Fitting a nanobody to an acyl carrier protein

How can a binder grip a helical surface where acidic side chains, a lysine and oily groups lie side by side? Covering the oily groups is favorable, but burying a charge without a partner is costly. This is the problem posed by an acyl carrier protein from a Saprospiraceae bacterium. None of these binders has been made or assayed, so every structure and outcome is a computed prediction.

Target: MKTHILQYLSYILGRPAQQIYSSDSLENDLQLDSIDRMDLIFKLENMFGVELSADEIEKVNTVDDLCFAFEHSHSLLTH

Starting nanobody: QVQLVESGGGVVQAGGSLRLSCAASGSISSNAIFAWYRQAPGNVRRLVAAINSANGRTNYEDSVRGRFTISRDNAENTVSLQMNSLKPEDTAIYYCNVFYLDPSSGGPYESWGQGTQVTVSS

Co-folded model of the target and the binder:
Amino acid sequence: MKTHILQYLSYILGRPAQQIYSSDSLENDLQLDSIDRMDLIFKLENMFGVELSADEIEKVNTVDDLCFAFEHSHSLLTH
Amino acid sequence: QVQLVESGGGVVQAGGSLRLSCAASGSISSNAIFAWYRQAPGNVRRLVAAINSANGRTNYEDSVRGRFTISRDNAENTVSLQMNSLKPEDTAIYYCNVFYLDPSSGGPYESWGQGTQVTVSS
């Protein structure tokens, strides 16, 4: 799951996945504004067949937060 | 690969309505996301509305919510954007977009139309 998220971020940012760090802020380090983040999340939800709640979306600030939110949400669906 | 052809753009007075249409050709995954983006002069291309083909879920940029409606017609393989209560701020080139994971490559597939101009005059 994390590998697919990094590959997609690499695609939209136009930089190698190795240059995208877990601690990177989506807004401040990767320059993704609120519209970009909503677009990103909507596409990832489609890729993984999950839907994040408003509370989960609010907690997503870094690349690591993004990966955790989707990994956690997917785990809940499989149980 | 997938070809997207937009239509329905034009010039309309403020408060008016337009309906954009996008015809898709080629093989498309049944879980594709169709979207409309727009680009005003001197600005970056921005999401307007998106629809998930698998479950019909939609996403709208805040400034168009309640005024624009995205819909799809699976029988004709088209996606439409009904634009009501148009404002001069809506003036832009509108692009149709399709996105999905390509099962044969495992990577993202994305295709864009050539765009259709919408001009809203006061």
């Amino acid at each position: 799951m994390k590998t697919h998220i990094l590959q997609y971020l690499s695609y939209i940012l136009g930089r190698p996945a190795q240059q995208i760090y877990s601690s990177d802020s989506l807004e401040n380090d990767l320059q993704l504004d609120s519209i970009d983040r909503m677009d990103l999340i909507f596409k990832l939800e489609n890729m993984f067949g999950v839907e994040l709640s408003a509370d989960e979306i609010e907690k997503v600030n870094t690349v690591d937060d993004l990966c955790f939110a989707f990994e956690h949400s997917h785990s809940l669906l499989t149980h | 690969q997938v070809q997207l052809v937009e239509s329905g753009g034009g010039v309309v007075q403020a408060g008016g309505s337009l309906r954009l249409s996008c015809a898709a050709s080629g093989s498309i995954s049944s879980n594709a996301i169709f979207a409309w983006y727009r680009q005003a002069p001197g600005n970056v291309r921005r999401l307007v509305a998106a629809i998930n083909s698998a479950n019909g879920r939609t996403n709208y940029e805040d400034s168009v919510r309640g005024r624009f409606t995205i819909s799809r017609d699976n029988a004709e393989n088209t996606v439409s954007l009904q634009m009501n209560s148009l404002k001069p701020e809506d003036t832009a080139i509108y692009y149709c977009n399709v996105f999905y994971l390509d099962p044969s490559s495992g990577g993202p597939y994305e295709s864009w139309g050539q765009g259709t101009q919408v001009t809203v005059s006061s």

Residues are numbered sequentially along each chain, not by an antibody convention. Every mutation is in the binder, and each round is built on and compared with the best design so far.

Round 1. The binder's I51, in CDR2, only grazes target F42. Is I51V worth making?

Result: Not for binding, where no change is expected. Valine grazes the same ring, so the missing methyl group probably contributed little.

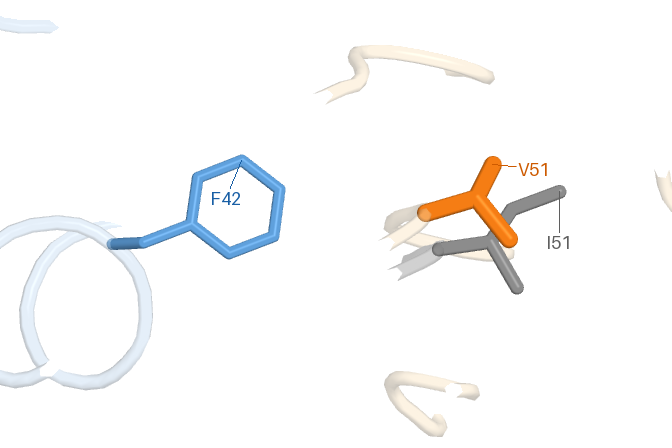
I51V beside target F42, with the old side chain in gray, the new one in orange and the target in blue. Each close-up shows one of several predicted models, with close polar atoms joined by dashes; a bond that most other predictions lack is treated as absent in the text.

Round 2. P108, in CDR3, rests against target Y8 and Y11. Does P108E weaken binding?

Result: No, predicted binding is about the same. Glutamate keeps only the Y8 contact, and binder E110 loses its salt bridge to target K43, suggesting that neither lost interaction is essential.

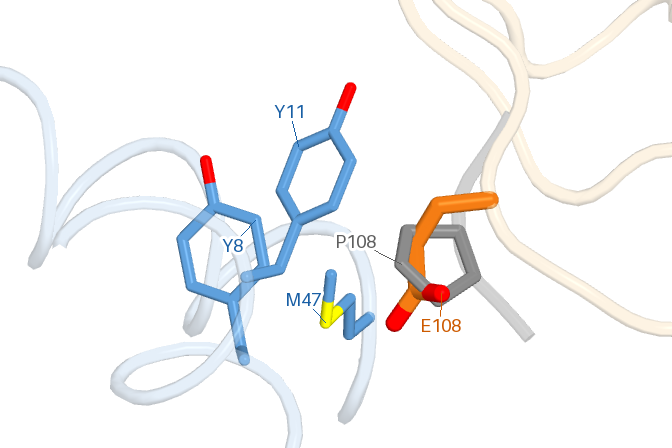
P108E with target Y8, Y11 and M47.

Round 3. E110, in CDR3, hydrogen-bonds to target Y11 and pairs with target K43. Estimate whether E110T improves, impairs or maintains binding.

Result: It likely impairs it. The variant cannot be placed reliably, but threonine may be too short to reach Y11. Losing the salt bridge alone seems an insufficient explanation after round 2.

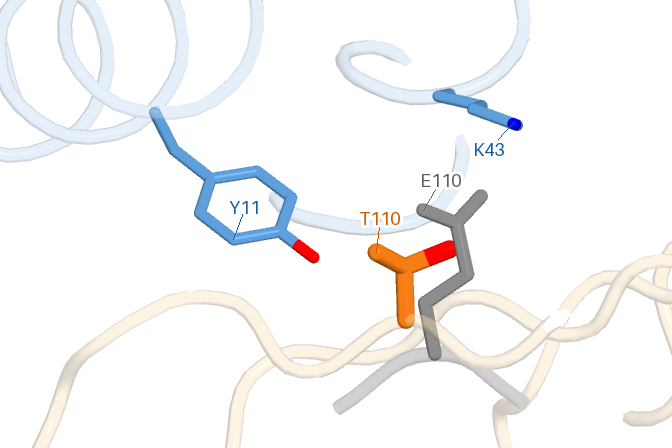
E110T with target Y11 and K43.

Round 4. N31, in CDR1, makes a backbone hydrogen bond to target N46. Claim: N31F binds better. Agree or disagree?

Result: Disagree; the two are predicted to be about equal. The bond survives, as a main-chain interaction can, and the ring finds no new partner.

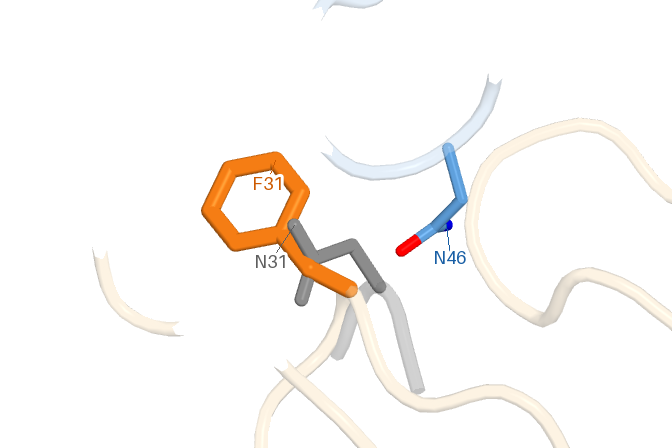
N31F with target N46.

Round 5. N59, in CDR2, lies against target F42. Would N59D be worthwhile?

Result: Probably not, as binding is predicted to fall. The geometry of the complex becomes uncertain. Aspartate is nearly the same shape, which points to its charge as a poor match for an aromatic ring on an acidic surface.

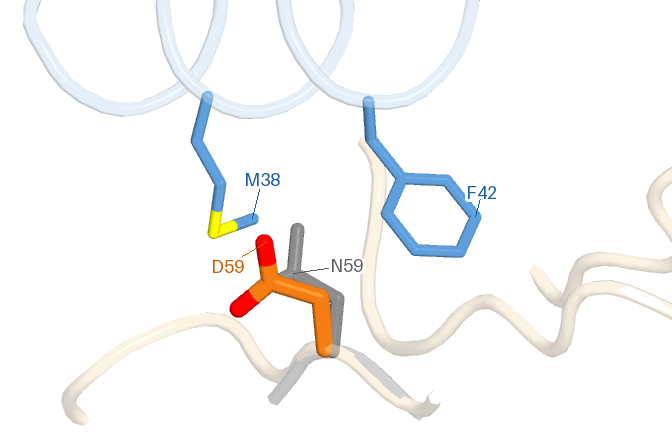
N59D with target M38 and F42.

Round 6. R57, in CDR2, touches target F42 and E51 and forms salt bridges with target E45 and E51. Does R57H make a weaker binder?

Result: Yes, it is predicted to be weaker, with no dependable binding mode. Histidine, shorter and mostly neutral, presumably gives up the salt bridges without replacing them.

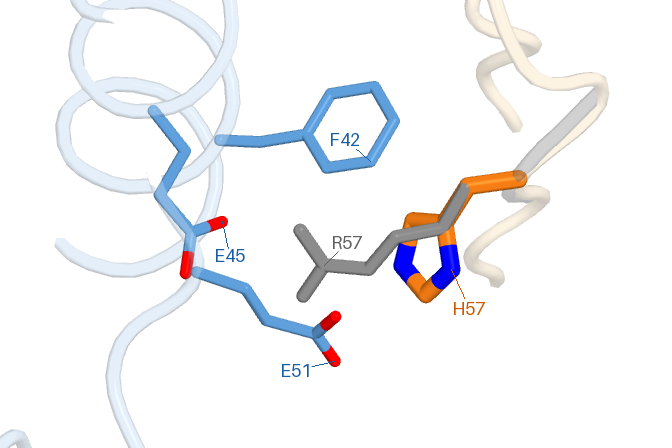
R57H laid onto the earlier design's pose, with target F42, E45 and E51.

Round 7. F99, in CDR3, contacts target Y8, K43 and M47. Will F99L improve, impair or maintain binding?

Result: A large improvement is predicted, and F99L joins the best design so far. Leucine keeps Y8 and K43 but leaves M47. Binder L101 now reaches Y8 and K43 too, and binder P103 meets target H4, although E110 loses its salt bridge. A smaller hydrophobic side chain may let the loop settle closer.

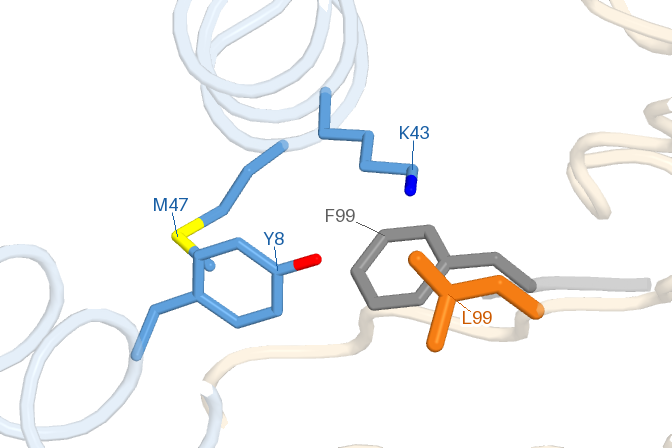
F99L with target Y8, K43 and M47.

Round 8. I33, in CDR1, sits against target K43 and N46. Claim: I33Y is the better binder. Do you agree?

Result: Disagree; predicted binding is far worse. No trustworthy pose emerges, but the long phenol side chain plausibly crowds the target helix.

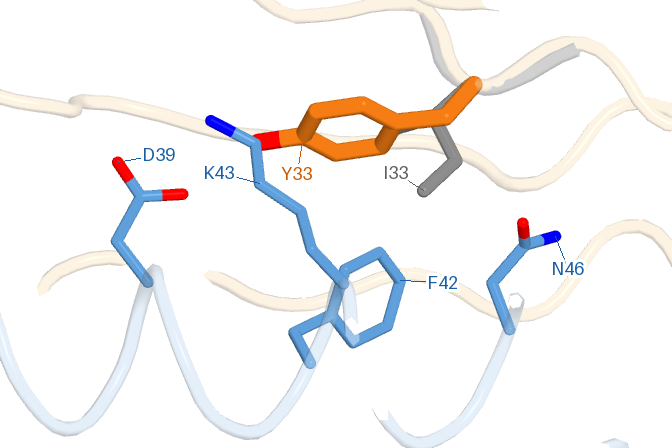
I33Y laid onto the earlier design's pose, with target D39, F42, K43 and N46.

Round 9. A50, in CDR2, touches target F42. Is A50W worth trying?

Result: Probably not, since a steep drop in binding is predicted. The binder's placement is left in doubt. Where a methyl group already reaches F42, an indole probably has no room.

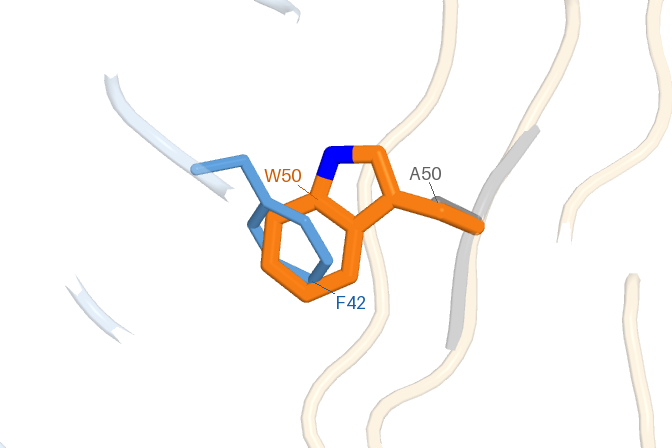
A50W laid onto the earlier design's pose, with target F42.

Round 10. R57 still pairs with target E45 and E51 and lies along the latter. Does R57S weaken binding?

Result: Yes, by a wide predicted margin, and no convincing complex is found. Serine has no charge for the glutamates and presumably too little reach to find other partners.

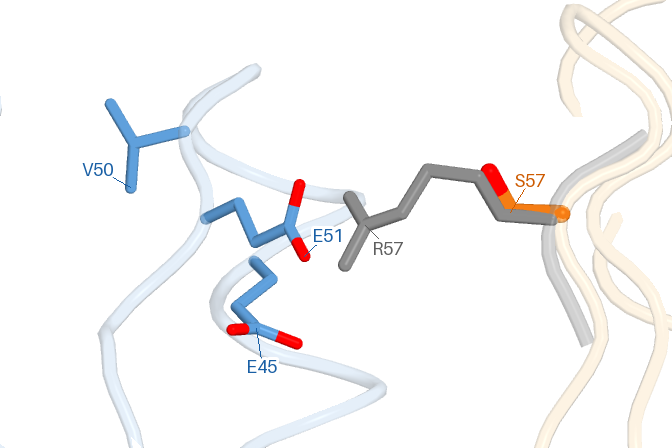
R57S laid onto the earlier design's pose, with target E45, V50 and E51.

Round 11. Take the same arginine, bridging target E45 and E51. Estimate whether R57Y improves, impairs or maintains binding.

Result: It likely maintains it, in a shifted pose, and arginine stays. Tyrosine lies against target N46, G49 and V50, with backbone hydrogen bonds involving N46 and V50. Binder I33, V44 and L47 gain contacts with target M47, I35 and F42, respectively, while binder N31 and Y37 lose hydrogen bonds to target N46 and D39. These new contacts apparently offset the lost salt bridges, as histidine and serine could not.

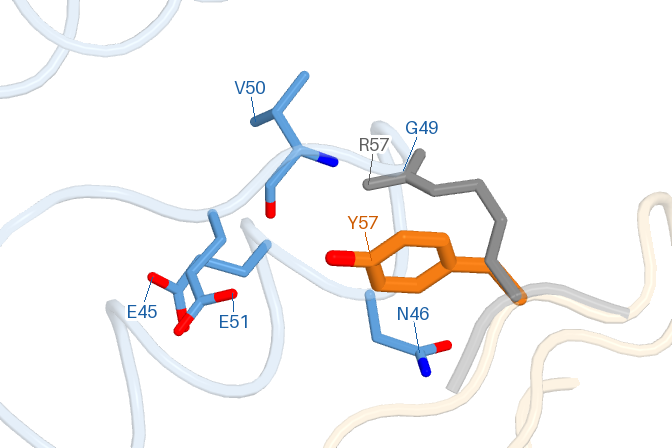
R57Y with the old binder laid onto the new pose, showing target E45, N46, G49, V50 and E51.

Round 12. L101, in CDR3, contacts target Y8, K43 and M47. Claim: L101F binds better. Agree or disagree?

Result: Agree; it is predicted to bind better, and L101F is carried forward alongside F99L. Phenylalanine keeps the same partners, while binder P103 leaves target H4 and M47. The contacts alone do not explain the gain, though a broader ring may cover this patch more fully.

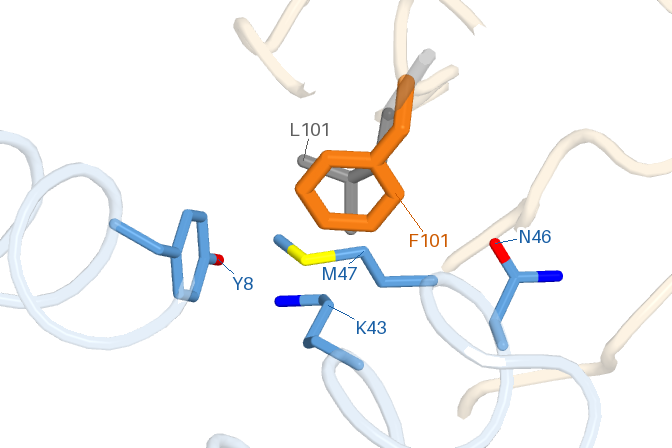
L101F with target Y8, K43, N46 and M47.

Round 13. A50 still rests on target F42. Is A50I worth making?

Result: Probably not; binding is predicted to fall sharply. Isoleucine meets target K43 and N46 instead, binder I33 loses F42, and binder R46 loses its salt bridges to target D33 and D36. As with tryptophan, extra bulk seems to unseat the binder.

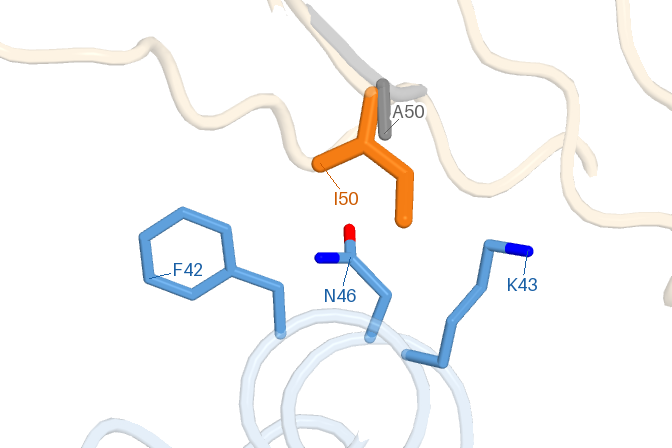
A50I with the old binder laid onto the new pose, showing target F42, K43 and N46.

Round 14. L99 nestles against target Y8 and K43. Does L99R make a weaker binder?

Result: Yes, a far weaker one in the prediction, with no reliable pose. Arginine would put a long, positive side chain beside a lysine, at a spot that seems to prefer something compact and oily.

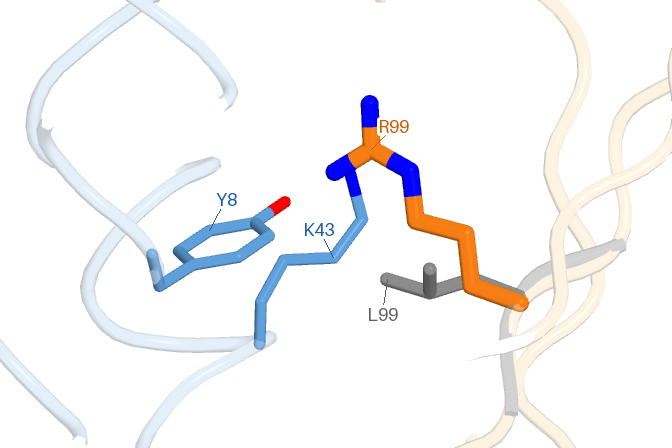
L99R laid onto the earlier design's pose, with target Y8 and K43.

Round 15. N52, in CDR2, touches target F42 and N46 and hydrogen-bonds to the latter. Should N52M improve, impair or maintain binding?

Result: It likely improves it, and N52M is added to the best design so far. Methionine gives up the hydrogen bond but spans target F42, E45 and N46, and binder R57 regains contact with F42. Flexible nonpolar packing appears to be worth more here than that bond.

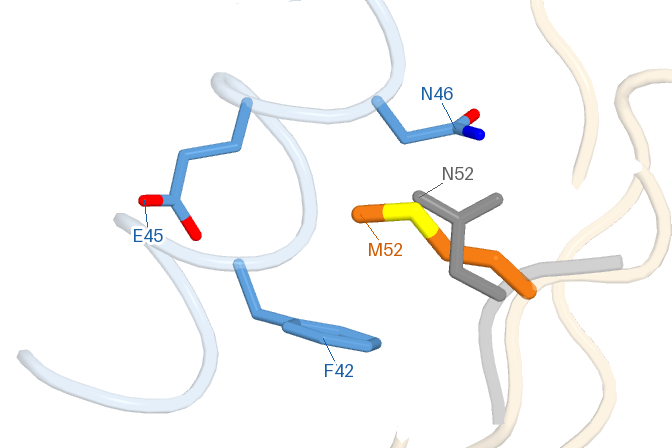
N52M with target F42, E45 and N46.

Round 16. A32, in CDR1, has no steady contact with the target. Claim: A32N binds better. Agree or disagree?

Result: Disagree; predicted binding is about equal, so alanine remains. Asparagine just brushes target N46, and binder N31 swaps its backbone hydrogen bond to N46 for another hydrogen bond to that residue, probably an even trade.

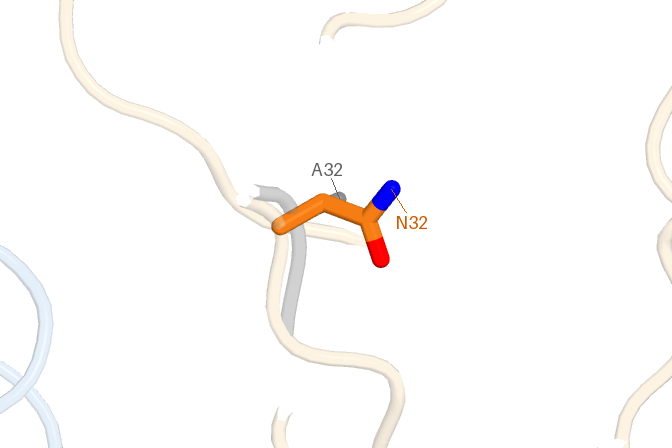
A32N, with no target residue close enough to be drawn.

The best design overall is N52M+F99L+L101F. It has a confidently modelled interface and is predicted to bind far better than the starting nanobody.

Final nanobody: QVQLVESGGGVVQAGGSLRLSCAASGSISSNAIFAWYRQAPGNVRRLVAAIMSANGRTNYEDSVRGRFTISRDNAENTVSLQMNSLKPEDTAIYYCNVLYFDPSSGGPYESWGQGTQVTVSS

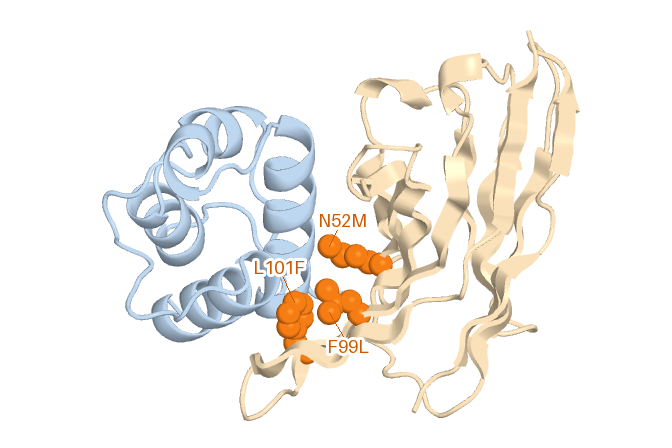
The final complex, with the target in pale blue, the binder in pale orange and the side chains that differ from the start as orange spheres.

What, then, does this target want? The predictions favor close nonpolar packing at two patches. Target Y8, K43 and M47 suit a compact leucine at binder position 99 with a phenylalanine at 101. Target F42 and the neighboring helix surface suit a small alanine at 50, methionine at 52, isoleucine at 33 and neutral asparagine at 59.

Around these patches, the predictions favor glutamate at 110, reaching target Y11, and arginine at 57, facing target E45 and E51, although tyrosine does about as well there in a shifted pose. Binder Y37 and R46 also make polar contacts, with target D39 and K43 and with D33 and D36 respectively, but were never varied. Positions 31, 32, 51 and 108 each tolerate the one substitution tried. The changes to avoid are added bulk at 33 or 50, negative charge at 59, positive charge at 99, and shorter replacements such as histidine or serine at 57 and threonine at 110.